# Antibody mutations against a FecR C-terminal domain

The target was a bacterial protein containing a FecR C-terminal domain, and the sequence used may be just one domain of it.

Target sequence: MEYISWKDGYMQLNKATLTDVLKKIGRYYNIEFNYDAALNLQDQTCSGKLFLSDNLNDVLESFSKMTFLEYITMNDGVIYIDRPGKL

The site combined helices, strands and connecting loops, with acidic and hydrophobic residues close together. The binder was an antibody Fv.

Starting design: VH: EVQLVESGGGVVQPGGSLRLSCAASGFTISSYAMHWVRQAPGKGLEWVSVIRGGRGYTYYADSVKGRFSISRDDSKNSLYLQMNSLRTEDTALYYCAKGMPDFRYKPTEQINAMDVWGQGTTVTVSS VL: QSVLTQPPSASGTPGQRVTISCSGSSSRIARLLVNWYQQLPGTAPKLLIYSNNKRPSGVPDRFSGSKSGTSASLAISGLQSEDEADYYCAAEISNKRAVFGGGTKLTVL

Co-folded model of the target and the binder:
């Protein structure tokens, strides 16, 4: 019952794993995410609408609010993901 | 020449309000992250707030969240800081600062690199 | 309470090389992008270094930035009396918030 679909400027998420969501965002914007395997993001899911815009930072803010993860930009556009308070 | 000029500082009692202004010239503020940074007398720099380019998402230091509101008026090329429920620890010189370009598809590692600063405006909160 | 820790003071004599350190409250400073600011007495801060090691136009190459392990460093070579100032490291922390270190007062002897 899990899926990610693109429609009308958003991704529809239905119990989508966080690693799959990040992978789709990364492909759409041509960016790379990095995070510690100990976060176990492949075991976490989210549901809702993730609106995609021509401003990547808006998308990352929406993802952060939906998942309660934090992010920071590294050299060469790599985005590092971690739990609150760890960045 | 790129220039930032702050105004609106003054003396207020605790619980009072002030609105700081920052007039920008030589660039379009809606294309850049714009910051407020403060420095209490004899102390170091403390970041207060940013408004992002474009849509203008805002972020605040925990110490001011819920009390301060950053905004801009693109037609006047001006940045503002509304300060409510002021406390004595808010006493500081408040600087306006320009960040780097705030782009849409490429994350900018430089958003918090503040390359142009104003001279600051003084806020004193005392009873 | 600073997330970034700097020594409160540093000193050197003209012509020497001085290094000012900046360490994070966690072991993650190696992943942060660090900026450095100079604040001469009575003036606004000036950006010296951004993104760990890049110099803005007009900053002399005797100022350099680096990171090693869990700390970042500002190096000033060929120290001059006009380098006497406060120096701040800064970084972006989660969700695009910025933070400054506590500052280092550099004295030129």
């Amino acid at each position: 019952m899990e899926y990610i679909s693109w429609k009308d400027g958003y991704m529809q998420l239905n119990k989508a794993t966080l690693t799959d969501v990040l992978k789709k965002i990364g492909r759409y914007y041509n960016i790379e995410f990095n995070y510690d395997a100990a976060l176990n993001l492949q075991d976490q899911t989210c549901s809702g609408k993730l609106f995609l815009s021509d401003n990547l930072n808006d998308v990352l803010e929406s993802f952060s609010k939906m998942t309660f993860l934090e992010y920071i930009t590294m050299n060469d556009g790599v985005i590092y993901i971690d739990r609150p308070g760890k960045l | 020449e790129v220039q930032l000029v702050e105004s609106g500082g003054g003396v207020v009692q605790p619980g009072g309000s002030l609105r700081l202004s920052c007039a920008a010239s030589g660039f379009t503020i809606s294309s850049y992250a714009m910051h407020w940074v403060r420095q209490a007398p004899g102390k170091g720099l403390e970041w207060v707030s940013v408004i992002r380019g474009g849509r203008g998402y805002t972020y605040y230091a925990d110490s001011v969240k819920g009390r301060f509101s950053i905004s801009r008026d693109d037609s006047k090329n001006s940045l503002y800081l509304q300060m409510n429920s002021l406390r004595t620890e808010d006493t500081a010189l408040y600087y306006c600062a320009k960040g780097m370009p705030d782009f849409r598809y490429k994350p900018t590692e430089q958003i918090n690199a503040m390359d142009v600063w104003g001279q600051g405006t003084t806020v004193t909160v005392s009873s | 309470q600073s997330v970034l820790t700097q020594p409160p003071s540093a000193s050197g004599t003209p012509g020497q090389r001085v290094t000012i350190s900046c360490s994070g409250s966690s072991s993650r400073i190696a992943r942060l992008l660090v900026n450095w600011y100079q604040q001469l007495p009575g003036t606004a801060p000036k950006l010296l270094i951004y993104s760990n090691n890049k110099r803005p136009s007009g900053v002399p190459d005797r100022f350099s930035g680096s990171k090693s392990g869990t700390s970042a460093s500002l190096a000033i070579s060929g120290l001059q009396s006009e380098d006497e100032a406060d120096y701040y490291c800064a970084a972006e922390i989660s969700n695009k918030r910025a933070v400054f270190g506590g500052g280092t007062k550099l004295t030129v002897l």

Residues are numbered sequentially along each chain, without an antibody numbering scheme. H: and L: mark the heavy and light chains, and target residues have no prefix. Each variant was built from the baseline, the best design up to that point. All structures and changes in binding were predicted, not measured.

## L:Arg31Tyr and L:Leu33Ile

With L:Arg31Tyr and L:Leu33Ile in CDR-L1, predicted affinity stayed about level. Neither the starting design nor the variant could be placed reliably on the target, so there were no contacts to interpret. The baseline was unchanged.

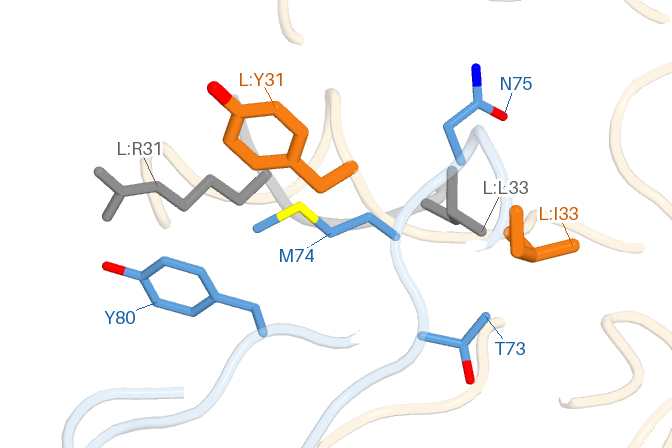
L:Arg31Tyr and L:Leu33Ile with Thr73, Met74, Asn75 and Tyr80, showing old side chains in gray, new ones in orange and target residues in blue. The close-ups each come from a single predicted structure, whose polar contacts are dashed; only those that persist from model to model count as bonds in the text.

## H:Tyr57Arg and H:Tyr59Phe

The CDR-H2 mutations H:Tyr57Arg and H:Tyr59Phe compromised predicted affinity. One ring gave way to a flexible cation and the other lost its hydroxyl, but the binding orientation remained too uncertain to explain the result. Both were dropped.

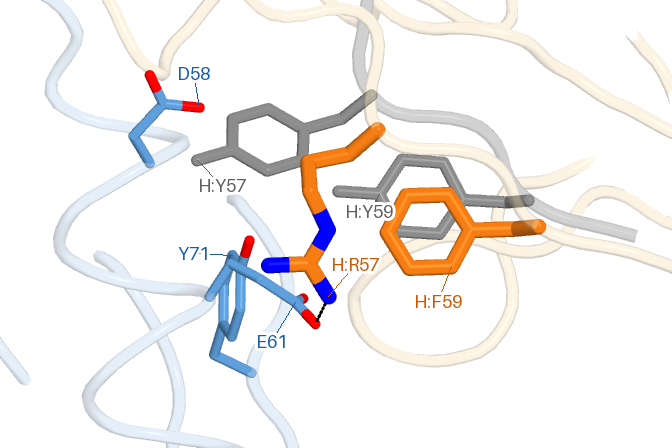
H:Tyr57Arg and H:Tyr59Phe with Asp58, Glu61 and Tyr71.

## H:Tyr59Leu and H:Phe103Ser

Relative to the baseline, H:Tyr59Leu and H:Phe103Ser made the modelled interaction stronger. A well-defined complex appeared, with H:Leu59 grazing Glu61 and H:Ser103, in CDR-H3, brushing Asp54 and Asn55. A small polar residue may have suited that polar loop better than a phenyl ring, though either mutation could have been responsible. Both were kept.

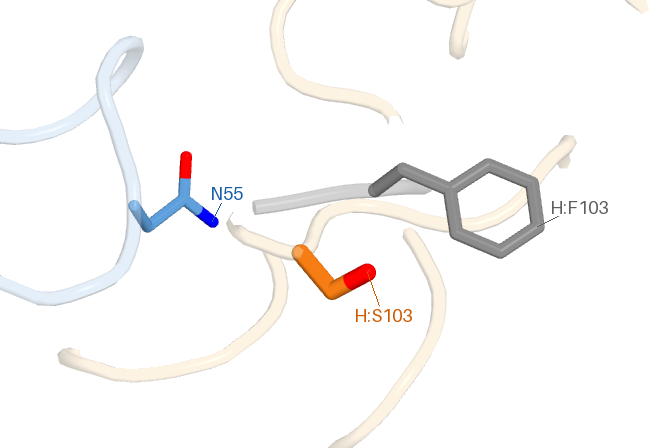
H:Phe103Ser with Asn55.

## H:Tyr57Glu, L:Arg28Leu and L:Arg31His

The variant carrying H:Tyr57Glu, L:Arg28Leu and L:Arg31His was predicted to be a much weaker binder. In the baseline, H:Tyr57 lay against Asp58 and Glu61, where a glutamate would probably be repelled. L:Arg28 hydrogen-bonded to the backbone of Lys86 and Leu87, which a leucine side chain cannot do, and L:Arg31 rested on Met74 and Tyr80, hydrogen-bonding to the latter. With all three replaced, no reliable complex remained, and the variant was discarded.

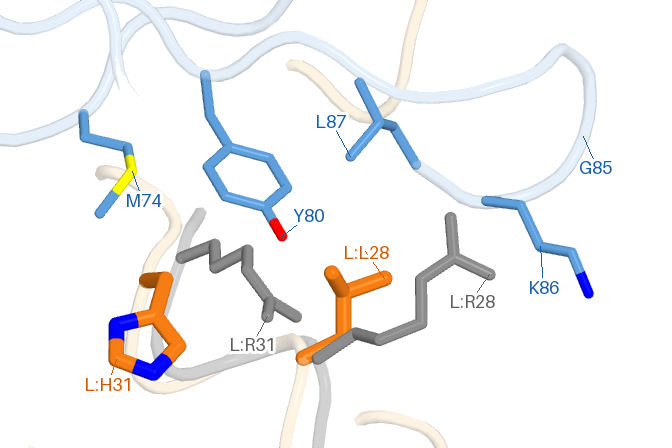
L:Arg31His and L:Arg28Leu, overlaid on the baseline complex, with Met74, Tyr80, Lys86 and Leu87.

## H:Leu59Tyr, H:Asp102Asn and H:Thr108Pro

With H:Leu59Tyr, H:Asp102Asn and H:Thr108Pro, predicted affinity rose. The restored tyrosine packed against Glu61 and hydrogen-bonded to it. H:Asp102 had bonded to Asn55 and Asn57, and H:Thr108 had touched Ile31 and Gly77, yet neither replacement made a lasting contact.

The antibody also shifted, bringing H:Arg52 and L:Asn95 onto Glu61 and H:Tyr57 onto Lys65. Better engagement of this helix may have outweighed the CDR-H3 losses, although no single mutation could be credited. All three were carried forward.

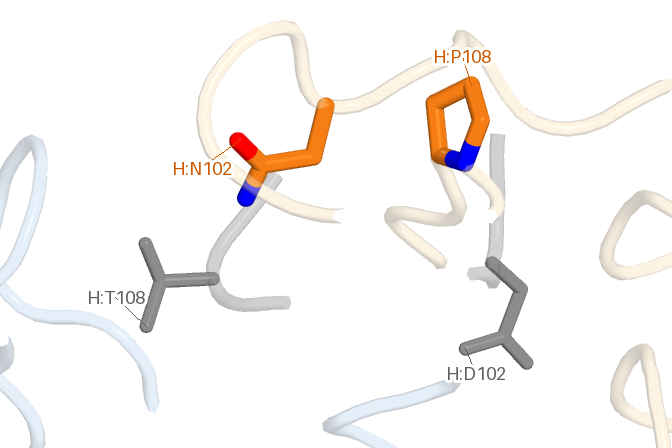
H:Thr108Pro and H:Asp102Asn, with the previous binder overlaid on the new complex.

## H:Tyr57Ser and L:Asn95Ser

H:Tyr57Ser and L:Asn95Ser severely compromised predicted affinity, and the placement became uncertain again. H:Tyr57 had covered Glu61 and Lys65 and hydrogen-bonded to Ser62. L:Asn95, in CDR-L3, had linked Glu61 to the backbone of Tyr71. Serine was probably too short for one or both jobs, and neither mutation was kept.

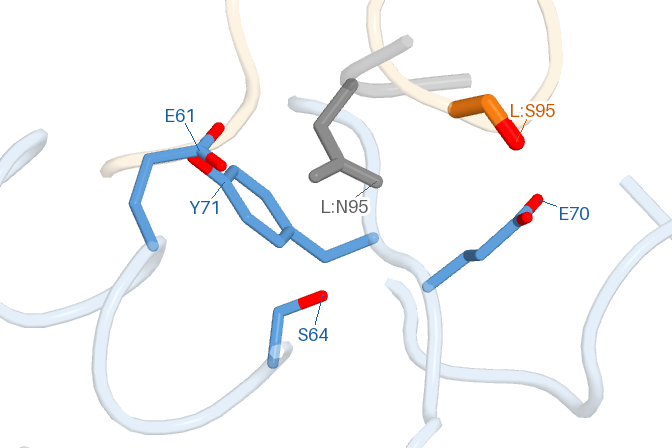
L:Asn95Ser, overlaid on the baseline complex, with Glu61, Ser64, Glu70 and Tyr71.

## H:Tyr57Trp and H:Tyr59Phe

H:Tyr57Trp and H:Tyr59Phe made the modelled interaction weaker. The tryptophan still covered the helix, but hydrogen-bonded to Asp58 instead of Ser62. The phenylalanine stayed against Glu61 with no hydroxyl to offer it, and H:Arg52 lost its packing there. Aromatic bulk alone seemed unable to replace the tyrosines' polar contacts, so both tyrosines stayed.

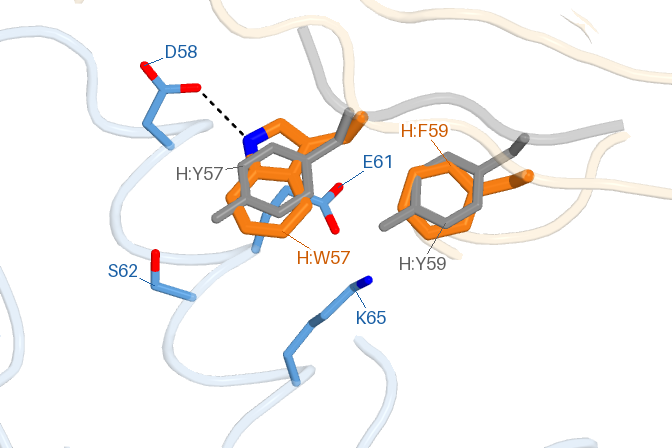
H:Tyr57Trp and H:Tyr59Phe with Asp58, Glu61, Ser62 and Lys65.

## H:Lys106Arg and L:Arg28Tyr

The H:Lys106Arg and L:Arg28Tyr variant was predicted to bind far more weakly. It had no dependable orientation and was dropped. H:Lys106 had only grazed Leu56, whereas L:Arg28 had packed against Leu87 and hydrogen-bonded to its backbone. Losing that arginine's grip on the target's tail was a plausible cause, but the CDR-H3 change could not be excluded.

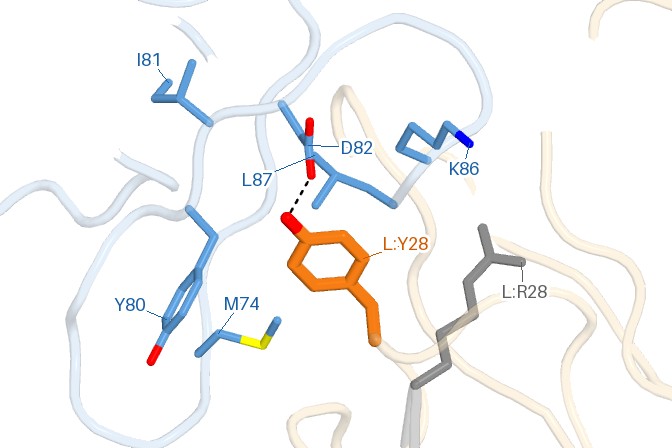
L:Arg28Tyr with Met74, Tyr80, Lys86 and Leu87.

## L:Glu92Ala

With L:Glu92Ala alone, predicted affinity increased. Both side chains made only glancing contact with Ile72, and L:Ser94 lost its packing on Leu87, so the contacts did not explain the gain. Removing a charge beside a hydrophobic residue, on a generally acidic site, may have helped. The alanine joined the baseline.

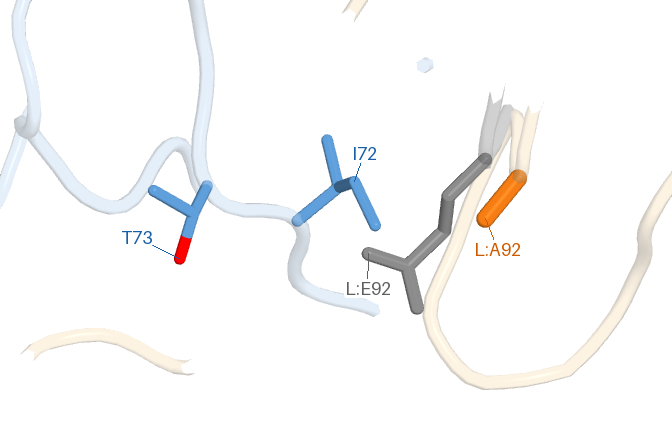
L:Glu92Ala with Ile72 and Thr73.

## H:Ala113Ile and L:Ile93Val

H:Ala113Ile and L:Ile93Val boosted predicted affinity. H:113 had no persistent target contact before or after, and L:93 remained at the fringe of Ile72 and Leu87. Elsewhere, H:Ser103 gained backbone hydrogen bonds to Leu56 and Asn57, while the light chain lost two bonds to Asn75. The effect was probably indirect, through the seating of CDR-H3, and both mutations were kept.

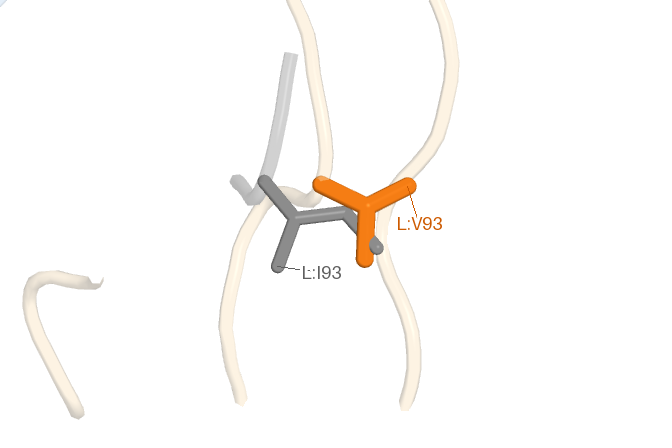
L:Ile93Val, with no target residue close enough to draw.

## H:Lys106Asp

H:Lys106Asp made the modelled interaction much weaker. The lysine had hardly touched Leu56, and the aspartate made no stable contact. However, H:Arg55 let go of Asp58 and H:Ser103 lost its backbone bond to Leu56, despite new light-chain contacts with Met74 and Asn75. Reversing the charge near an acidic surface may have displaced the loops. The lysine stayed.

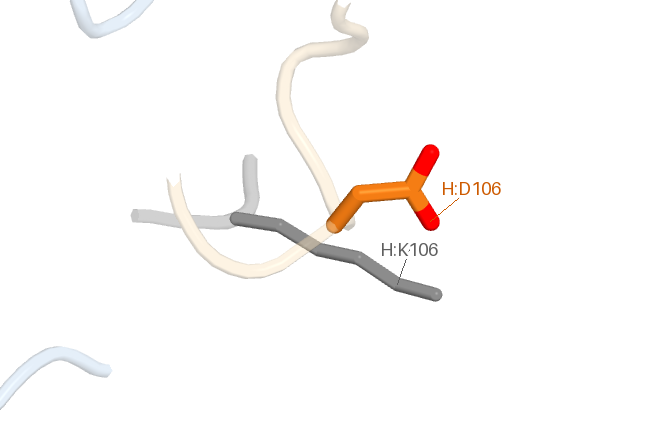
H:Lys106Asp, with no target residue close enough to draw.

## H:Pro107Phe

The H:Pro107Phe variant was predicted to be a far weaker binder. The proline had nestled among Ile31, Thr73, Gly77 and Ile79, whereas the phenylalanine merely brushed Leu56 and Asn57. H:Pro108 moved onto Leu56 and Ile79, and H:Ser103 lost its bonds to Leu56 and Asn57. The patch apparently suited a compact ring, and proline may also have held the loop's shape. It was retained.

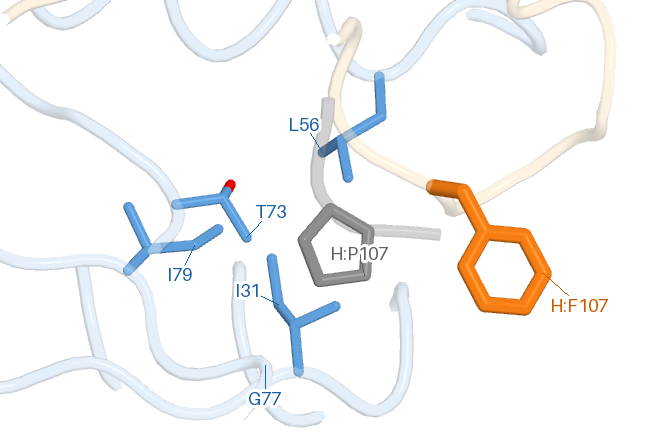
H:Pro107Phe with Ile31, Leu56, Thr73, Gly77 and Ile79.

## H:Ile29Val and H:Lys106Asp

With H:Ile29Val and H:Lys106Asp together, predicted affinity fell sharply. Neither new residue held a contact with the target. The H:Arg55 and H:Ser103 contacts with Asp58 and Leu56 disappeared as they had with the aspartate alone, pointing to it as the cause. The pair was discarded.

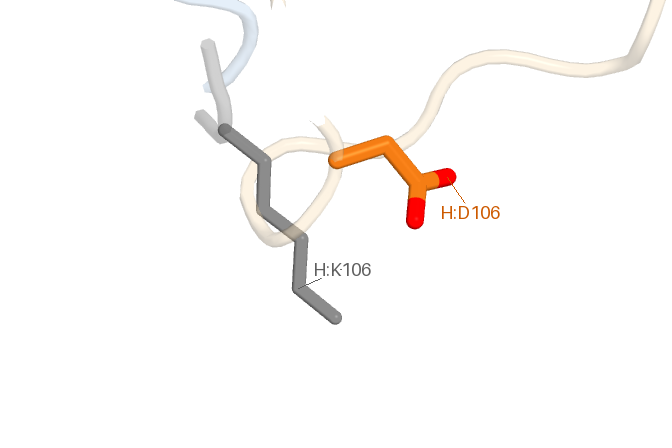
H:Lys106Asp, with the baseline binder overlaid on the new complex.

## H:Ile29Val

By itself, H:Ile29Val left predicted affinity essentially unchanged. This CDR-H1 position made no steady target contact with either side chain, which supported blaming the aspartate in the preceding pair. The baseline kept its isoleucine.

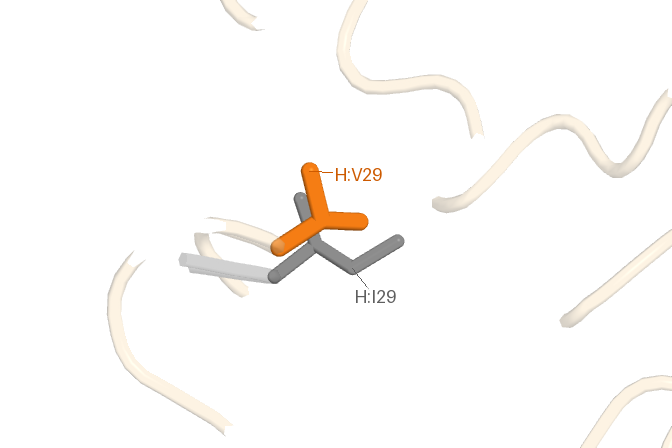
H:Ile29Val, with no target residue close enough to draw.

## H:Met100Ile and H:Glu109Pro

H:Met100Ile and H:Glu109Pro made the modelled interaction stronger. Neither position engaged the target directly, before or after. H:Asn102, however, gained hydrogen bonds to Asn55 and Asp58, and H:Arg104 gained one to Tyr28, while bonds from H:Ser103 to Asn57 and L:Ser94 to Glu70 were lost. A stiffer, less acidic CDR-H3 may have presented its neighboring residues better. Both mutations were carried forward.

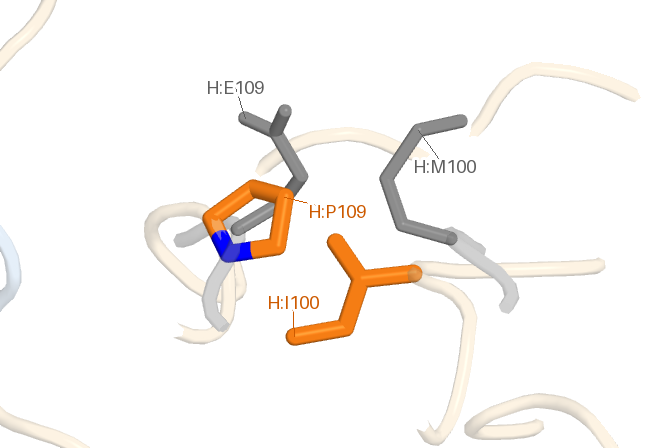
H:Met100Ile and H:Glu109Pro, with no target residue close enough to draw.

## H:Arg52Leu, H:Pro101Thr and H:Tyr105Trp

The variant with H:Arg52Leu, H:Pro101Thr and H:Tyr105Trp was predicted to bind much more weakly. Leucine still touched Glu61 but could not form the arginine's salt bridge. H:Thr101 lost the proline's faint contact with Asn57, and H:Trp105 grazed Leu56 where the tyrosine had packed on Tyr29. H:Arg55 also lost its salt bridge to Asp54. The damage could not be apportioned, and all three were dropped.

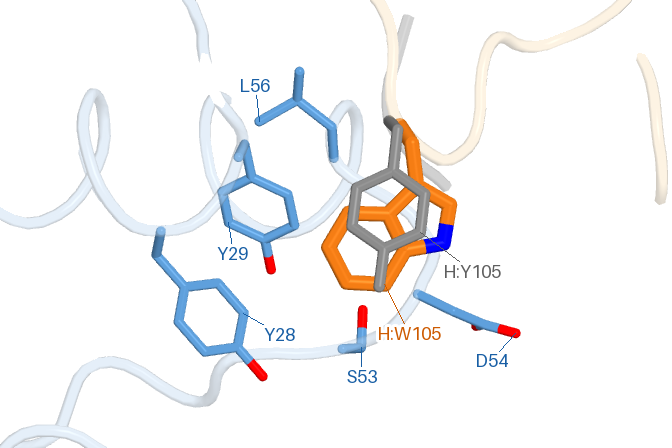
H:Tyr105Trp with Tyr28, Tyr29, Asp54 and Leu56.

## The resulting design

The best design was the variant that introduced H:Met100Ile and H:Glu109Pro. It also carried H:Asp102Asn, H:Phe103Ser, H:Thr108Pro, H:Ala113Ile, L:Glu92Ala and L:Ile93Val. It was predicted to bind far better than the starting design, through a confidently modelled interface.

Final design: VH: EVQLVESGGGVVQPGGSLRLSCAASGFTISSYAMHWVRQAPGKGLEWVSVIRGGRGYTYYADSVKGRFSISRDDSKNSLYLQMNSLRTEDTALYYCAKGIPNSRYKPPPQINIMDVWGQGTTVTVSS VL: QSVLTQPPSASGTPGQRVTISCSGSSSRIARLLVNWYQQLPGTAPKLLIYSNNKRPSGVPDRFSGSKSGTSASLAISGLQSEDEADYYCAAAVSNKRAVFGGGTKLTVL

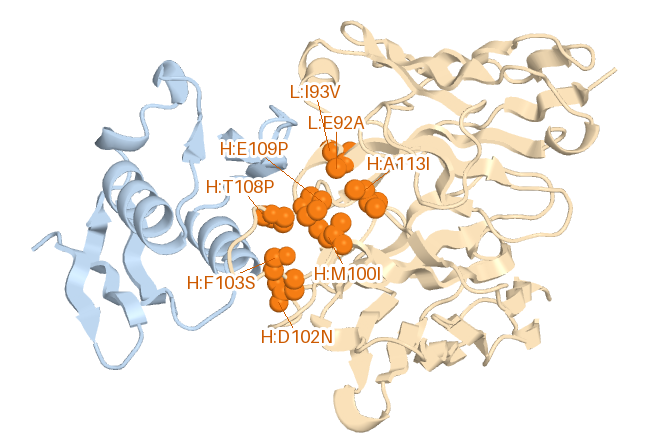
The whole final complex, with the target pale blue, the binder pale orange and side chains that differ from the start as orange spheres.

## What this target wants from a binder

The predictions favored cations and hydrogen-bonding side chains against the acidic helix and the loop before it. H:Arg52 and H:Arg55 formed salt bridges with Glu61 and Asp54, H:Tyr57 and H:Tyr59 packed on Glu61, and L:Asn95 tied that helix to the Tyr71 backbone.

In CDR-H3, they favored polar residues at H:102 to H:104, bonding to the stretch from Leu52 to Asp58, and tyrosine at H:105 against Tyr29. Compact prolines suited the hydrophobic surface, with H:Pro107 on Ile31, Thr73 and Ile79, and H:Pro108 eventually on Leu60 and Tyr71. In the light chain, L:Arg28 held the target's tail and L:Arg31 rested on Tyr80.

The clearest things to avoid, each tested alone, were aspartate at H:106, phenylalanine at H:107 and glutamate at L:92. Replacing H:Arg52, H:Tyr57, L:Arg28 or L:Asn95 was also disfavored, though only ever in combination with other mutations. Several predicted gains came from positions with little or no target contact, so loop shape and charge deserved as much attention as the contacts themselves.